Interviewer: How does a binder grip a largely helical surface where greasy side chains lie among glutamates and small polar residues?

Designer: In general, it has to cover the hydrophobic parts without burying polar groups that then lack a partner. Here that surface belongs to the nucleoid-associated protein HA039_15255 of Streptomyces liangshanensis, and the binder is a nanobody. Every structure and outcome we discuss is predicted by computation, not measured.

Interviewer: The target sequence is: MSQLLQQAQQMQAGLLAAQRELTELAIEGSAGGGAVRVTVDGALQLKHVFIAPEAADPNDTEHLARLILTATENARASARETATSALLPAIADTLTHGIRQHLDPRHPNAAQRPRPTPE

The starting nanobody is: QVQLVESGGGVVQTGDSLMLSCTVSGHTSNIYAMGWFRQTPRKQREFVAAILVSNGNKIYGNSVKGRFTVSRDNAKNMVYLRMNSLKPEDTAVYFCAVILDRSKAPIMPDGYNYWGQGTQVTVSS

In silico complex, binder last:
């Protein structure tokens, strides 16, 4: 019981550390050939918008709004993919380990068997 | 089957700018992302920046965001790192690398399939 709890706490700490690293990233998407660039972090928080002066036409603000939306969605798509790729191996390992321990009929009473050395 | 060669490293002063280049050759059709890492003698490799090939989106690490820019020449399979406002803390060997596998995170060195030899950047006070 205490070994399983300790392993779960270590996995939780690893996931929280990975989530913190994601929020420190800057992911930039663009539109209009780079005239609009939007930066989000790995938690999808909007951090920065760059607009080139040539894209800021006061007589066509709807076009600028569309460029901002496009750049934002491009950035958010990459941020979601990055977050999934960074977190998915830790989540999959957690599920596989828990399933194997739960389904192994020897596991509750297998404490006398040599355990794998943590690396 | 992918080869990477960095160039553009050197000795510069605090506040200077420098641009690193990475030529990517060989079987390049399956590249998912191109990244830059840096390493000092006593530290693990630090993620610097990456660019995704399919859409040109860019990812920056915390220590360089706002100062460094990654870019790619689509026609030549070259990737660049423009480094502005350099600090002594930026002194390191800089490596370019590529990922082929879309399931790997560009921020993690373990996911990269091919690495360059590295180029030294030294920023003096």
């Amino acid at each position: 019981m205490s070994q399983l709890l300790q392993q779960a706490q270590q996995m939780q700490a690893g996931l929280l550390a990975a989530q913190r690293e994601l929020t420190e990233l800057a992911i930039e998407g663009s539109a209009g050939g780079g005239a609009v660039r939007v930066t989000v972090d790995g938690a999808l928080q909007l951090k920065h918008v760059f607009i080139a002066p040539e894209a800021a036409d006061p007589n066509d603000t709807e076009h600028l709004a569309r460029l901002i939306l496009t750049a934002t969605e491009n950035a958010r798509a990459s941020a979601r993919e990055t977050a999934t790729s960074a977190l998915l191996p830790a989540i999959a390992d957690t599920l596989t380990h828990g399933i194997r321990q739960h389904l192994d009929p020897r596991h509750p009473n297998a404490a006398q068997r040599p355990r794998p050395t943590p690396e | 089957q992918v080869q990477l060669v960095e160039s553009g490293g050197g000795v510069v002063q605090t506040g200077d700018s420098l641009m690193l280049s990475c030529t990517v050759s060989g079987h390049t059709s399956n590249i998912y992302a191109m990244g830059w890492f840096r390493q000092t003698p006593r530290k693990q490799r630090e993620f610097v920046a990456a660019i995704l090939v399919s859409n040109g989106n860019k990812i920056y690490g915390n220590s360089v965001k706002g100062r460094f820019t990654v870019s790619r020449d689509n026609a030549k399979n070259m990737v660049y790192l423009r480094m502005n406002s350099l600090k002594p803390e930026d002194t390191a060997v800089y490596f370019c690398a590529v990922i082929l596998d879309r399931s790997k995170a560009p921020i993690m060195p373990d996911g990269y399939n091919y690495w360059g030899q590295g180029t030294q950047v030294t920023v003096s006070s």

Numbering runs sequentially along each chain, with no antibody scheme. Each variant carries one substitution in the best design so far, which we call the template. Would ordering K104Y be expected to give me a better binder?

Designer: No, a far worse one is predicted. K104, in the binder's CDR3, only grazes target S85, yet with tyrosine there the nanobody has no reliable docked position. So slight a contact doesn't explain the loss.

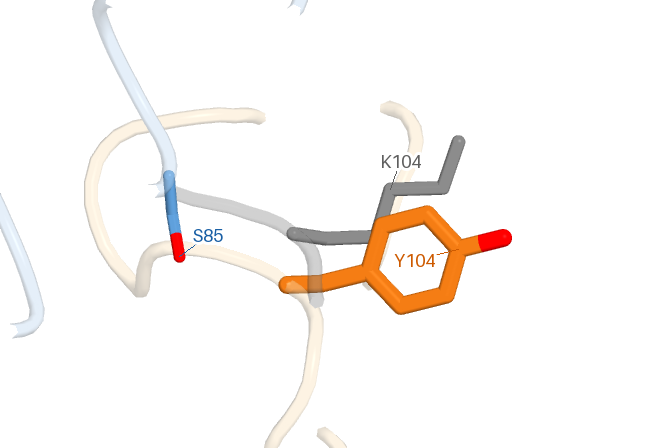
K104Y beside target S85, with the old side chain in gray, the new one in orange and target residues in blue. In every panel, a dashed line is a polar contact in that particular model; some don't hold up in repeat predictions, and the text doesn't count them.

Interviewer: Does the N57L variant lose predicted affinity?

Designer: Yes, a great deal. N57, in CDR2, hydrogen-bonds to the backbone of target N74 and to S78, and also rests against S78. Leucine is similar in size but cannot make those bonds, which probably explains why no convincing complex emerges.

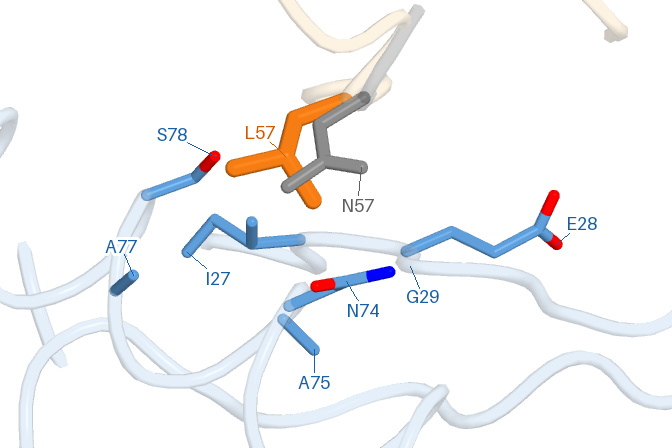
N57L laid onto the earlier design's pose, near target N74, A75 and S78.

Interviewer: Characterise the computed binding outcome of N57H.

Designer: Severely impaired, with the placement again uncertain. Histidine can donate and accept hydrogen bonds, but its ring holds those atoms differently from an amide. I infer that reaching target N74 and S78 takes the right geometry as well as polarity.

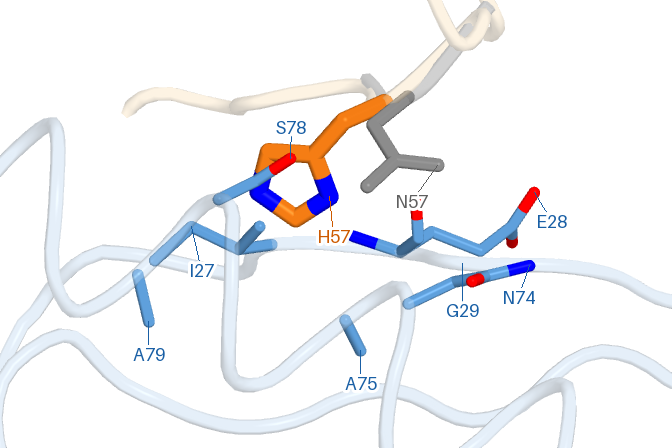
N57H laid onto the earlier design's pose, near target N74, S78 and A79.

Interviewer: Does N57W make this a weaker binder in the prediction?

Designer: Yes, much weaker, and no dependable pose remains. Tryptophan offers plenty of surface, but like the other replacements it seems unable to reproduce asparagine's bonds to the target helix. The template keeps N57.

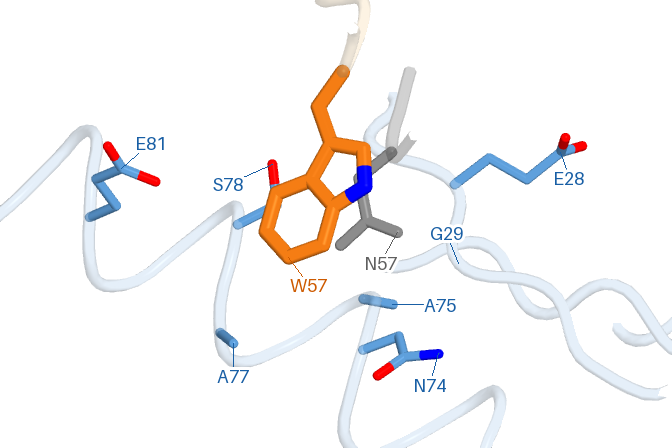
N57W among target residues including N74, A77, S78 and E81.

Interviewer: Does I107V bring about stronger predicted binding than the template's?

Designer: No, binding weakens sharply. I107, in CDR3, lies against target L25, and with valine the docking becomes doubtful. Valine is only one carbon smaller, which suggests this position needs enough reach to cover the leucine.

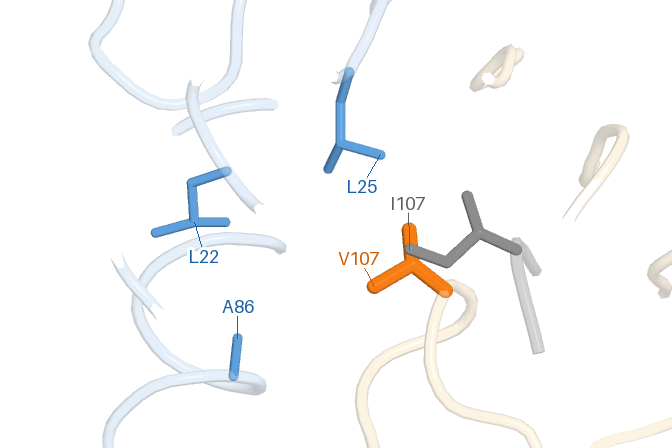
I107V with target L22, L25 and A86.

Interviewer: Which way does modelled affinity move with I59T?

Designer: Steeply downward. I59, in CDR2, nestles against target L25 and I27, whereas the threonine variant finds no settled position. Threonine is shorter and would bring a hydroxyl to a greasy patch, and either could be costly.

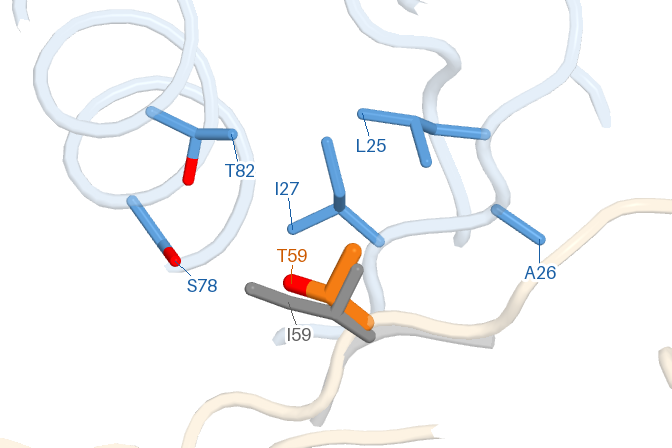
I59T facing target L25, A26 and I27.

Interviewer: Would ordering S103D give me a better binder, going by the prediction?

Designer: No, a worse one. S103, in CDR3, just brushes target S85, and with aspartate the pose is unreliable. Adding negative charge near a glutamate-rich site may be unfavorable, though the contacts don't establish that. The starting design is still the template.

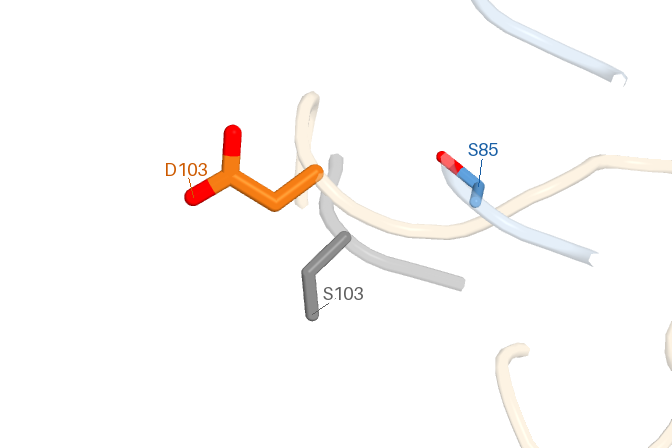
S103D beside target S85.

Interviewer: Is the I99L variant predicted to lose affinity?

Designer: No, it gains a great deal and becomes the template. Neither isoleucine nor leucine at this CDR3 position touches the target consistently, so the contacts offer no explanation. Moving the side chain's branch point might help the loop adopt a suitable shape, but that is conjecture.

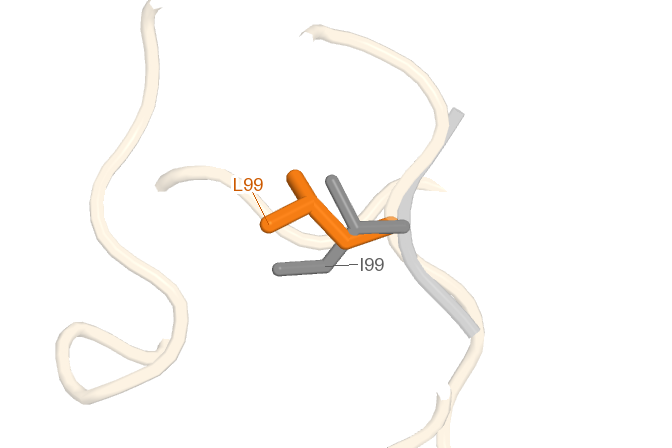
I99L, with no target residue close enough to be drawn.

Interviewer: Characterise the predicted outcome of R102L.

Designer: Impaired binding. R102, in CDR3, forms a salt bridge with target E81 in the starting design, though in the current template it only skims E81 and S85. Leucine keeps just the faint touch on S85, while binder Y60 picks up packing against target A26. Even a loosely placed positive charge may help near that glutamate, and R102 stays.

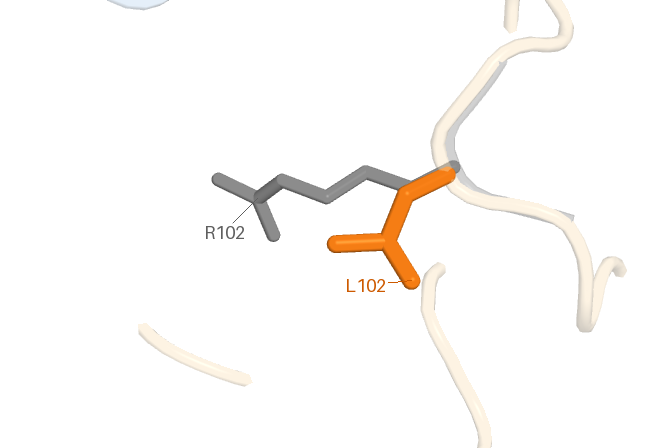
R102L, with the old binder laid onto the new pose and no target residue close enough to be drawn.

Interviewer: Does M108F make the modelled binder weaker?

Designer: No, binding is essentially unchanged. M108, in CDR3, has marginal contact with target E21 and A86. Phenylalanine sits more firmly on A86, but the template's hydrogen bond from the backbone of binder S103 to target S85 disappears. The two effects may cancel, and methionine remains.

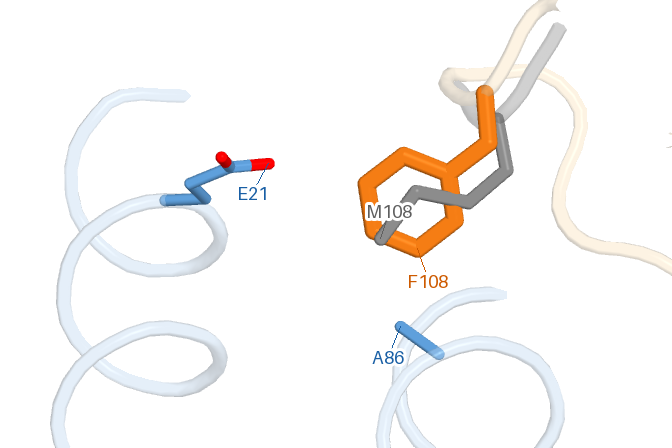
M108F with target E21 and A86.

Interviewer: Does L52W bring about stronger computed binding?

Designer: Yes, stronger binding results. L52, in CDR2, hardly reaches target S78, while tryptophan presses against both S78 and I27. Binder A105 also gains contact with target T82. In exchange, binder F47 leaves target L25, and target S78 loses its hydrogen bond with N55 and its packing with N57. The broad ring apparently fills enough space to outweigh those losses, so W52 joins L99 in the template.

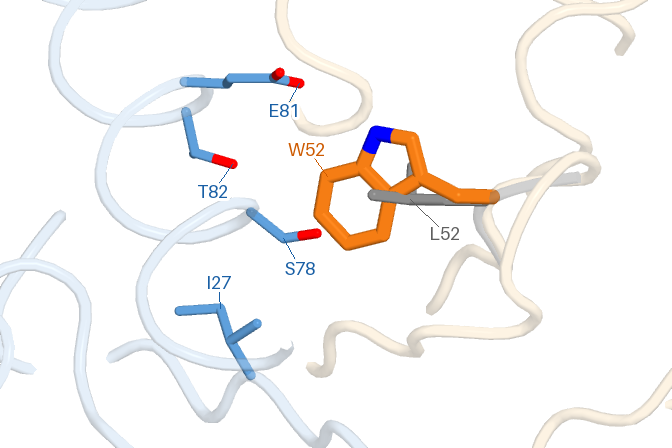
L52W, with the old binder laid onto the new pose, near target I27, S78, E81 and T82.

Interviewer: In which direction does predicted affinity go with Y32F?

Designer: It stays about where it is. Y32, in CDR1, hydrogen-bonds to target E81. Without the hydroxyl, the ring scarcely meets E81, and binder A105 also comes away from target S85. That bond seems to add little overall, perhaps because water can satisfy the glutamate instead. The template retains tyrosine.

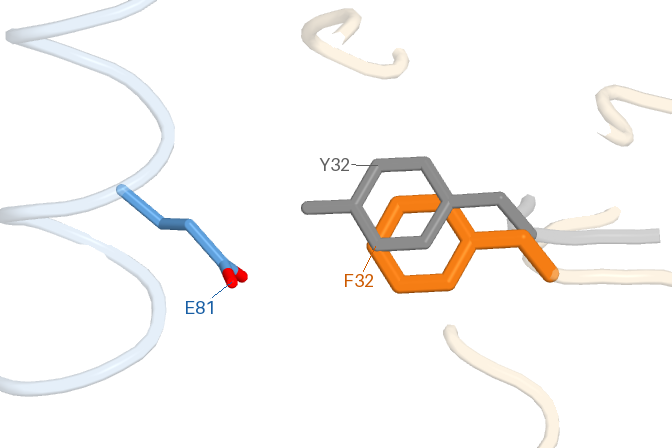
Y32F beside target E81.

Interviewer: Would ordering I107Y be expected to improve on what I have now?

Designer: Yes, it is predicted to be a better binder, and it becomes the template. Isoleucine by now touches target L25 and T82, and tyrosine keeps both while extending to A86. Binder F47 and I59 regain packing on L25 and Y32 settles against target E81, although A105 loses T82. Taken with the valine result, this suggests the position rewards a large side chain that spans the patch.

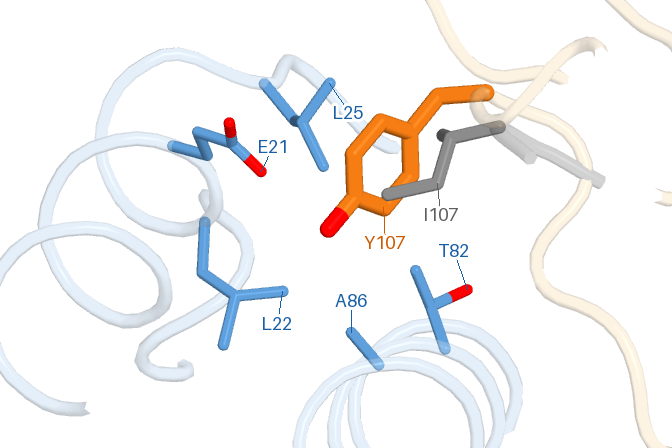
I107Y among target E21, L22, L25, T82 and A86.

Interviewer: Does the I59L variant lose modelled affinity?

Designer: No, affinity is roughly preserved. Leucine covers target L25 and I27 just as isoleucine does. Compared with threonine, that implies hydrophobic bulk matters more here than the exact branching. With nothing gained, I59 stays.

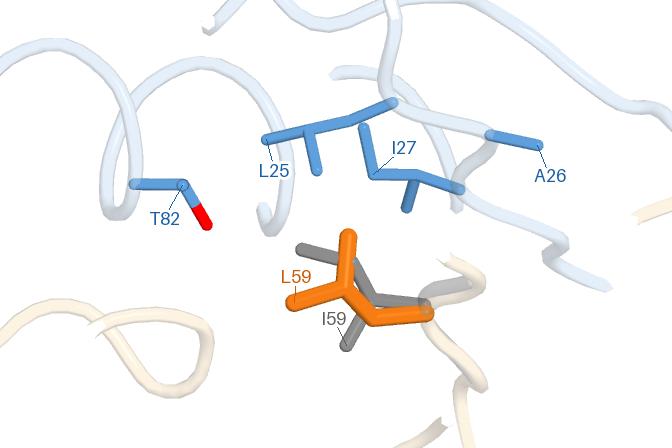
I59L facing target L25, I27 and T82.

Interviewer: Characterise the expected binding outcome of S103K.

Designer: Virtually unchanged, so serine is kept. In this template S103 hydrogen-bonds to target S85 through its backbone, and lysine does the same. The earlier loss with aspartate could reflect its negative charge, but it comes from a different template, and positive charge brings no clear benefit.

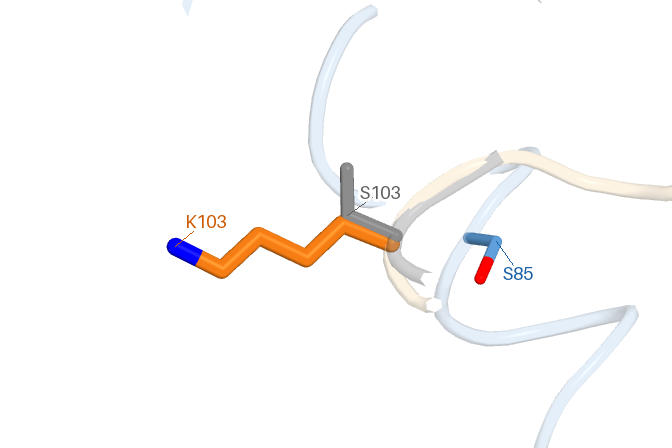
S103K beside target S85.

Interviewer: Which design comes out best overall?

Designer: The one carrying I99L, L52W and I107Y. It is predicted to bind far better than the start, and its interface is modelled with confidence. Its sequence is: QVQLVESGGGVVQTGDSLMLSCTVSGHTSNIYAMGWFRQTPRKQREFVAAIWVSNGNKIYGNSVKGRFTVSRDNAKNMVYLRMNSLKPEDTAVYFCAVLLDRSKAPYMPDGYNYWGQGTQVTVSS

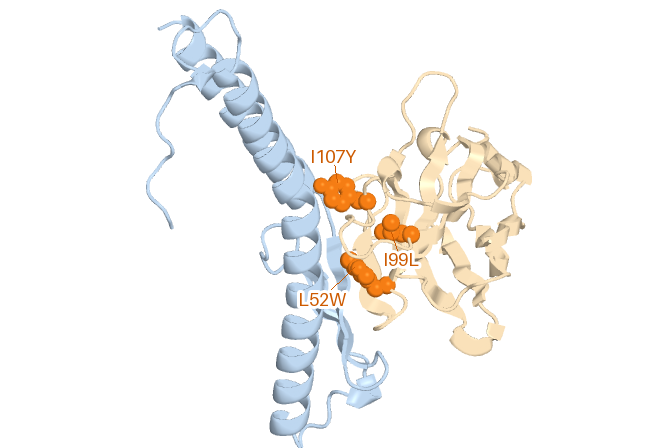
The whole final complex, with the target in pale blue, the binder in pale orange and side chains that differ from the start as orange spheres.

Interviewer: What does this target want from a binder?

Designer: The predictions favor generous hydrophobic cover of target L25 and I27, extending along the helix to T82 and A86. On the binder, that means isoleucine or leucine at 59, tryptophan at 52 and tyrosine at 107, with F47 and M108 alongside. They also favor asparagine at 57, bonding to target N74 and S78. The backbones of binder K58 and Y60 pair with the target strand at E28 and A26, although no variant tests that directly.

Away from that core, the predictions prefer leucine at 99, despite its lack of steady contact, and keeping R102 and K104. They tolerate phenylalanine at 32 or 108 and lysine at 103. What they discourage is a smaller side chain at 59 or 107, swapping the amide at 57 for leucine or a ring, leucine at 102, aspartate at 103 and tyrosine at 104.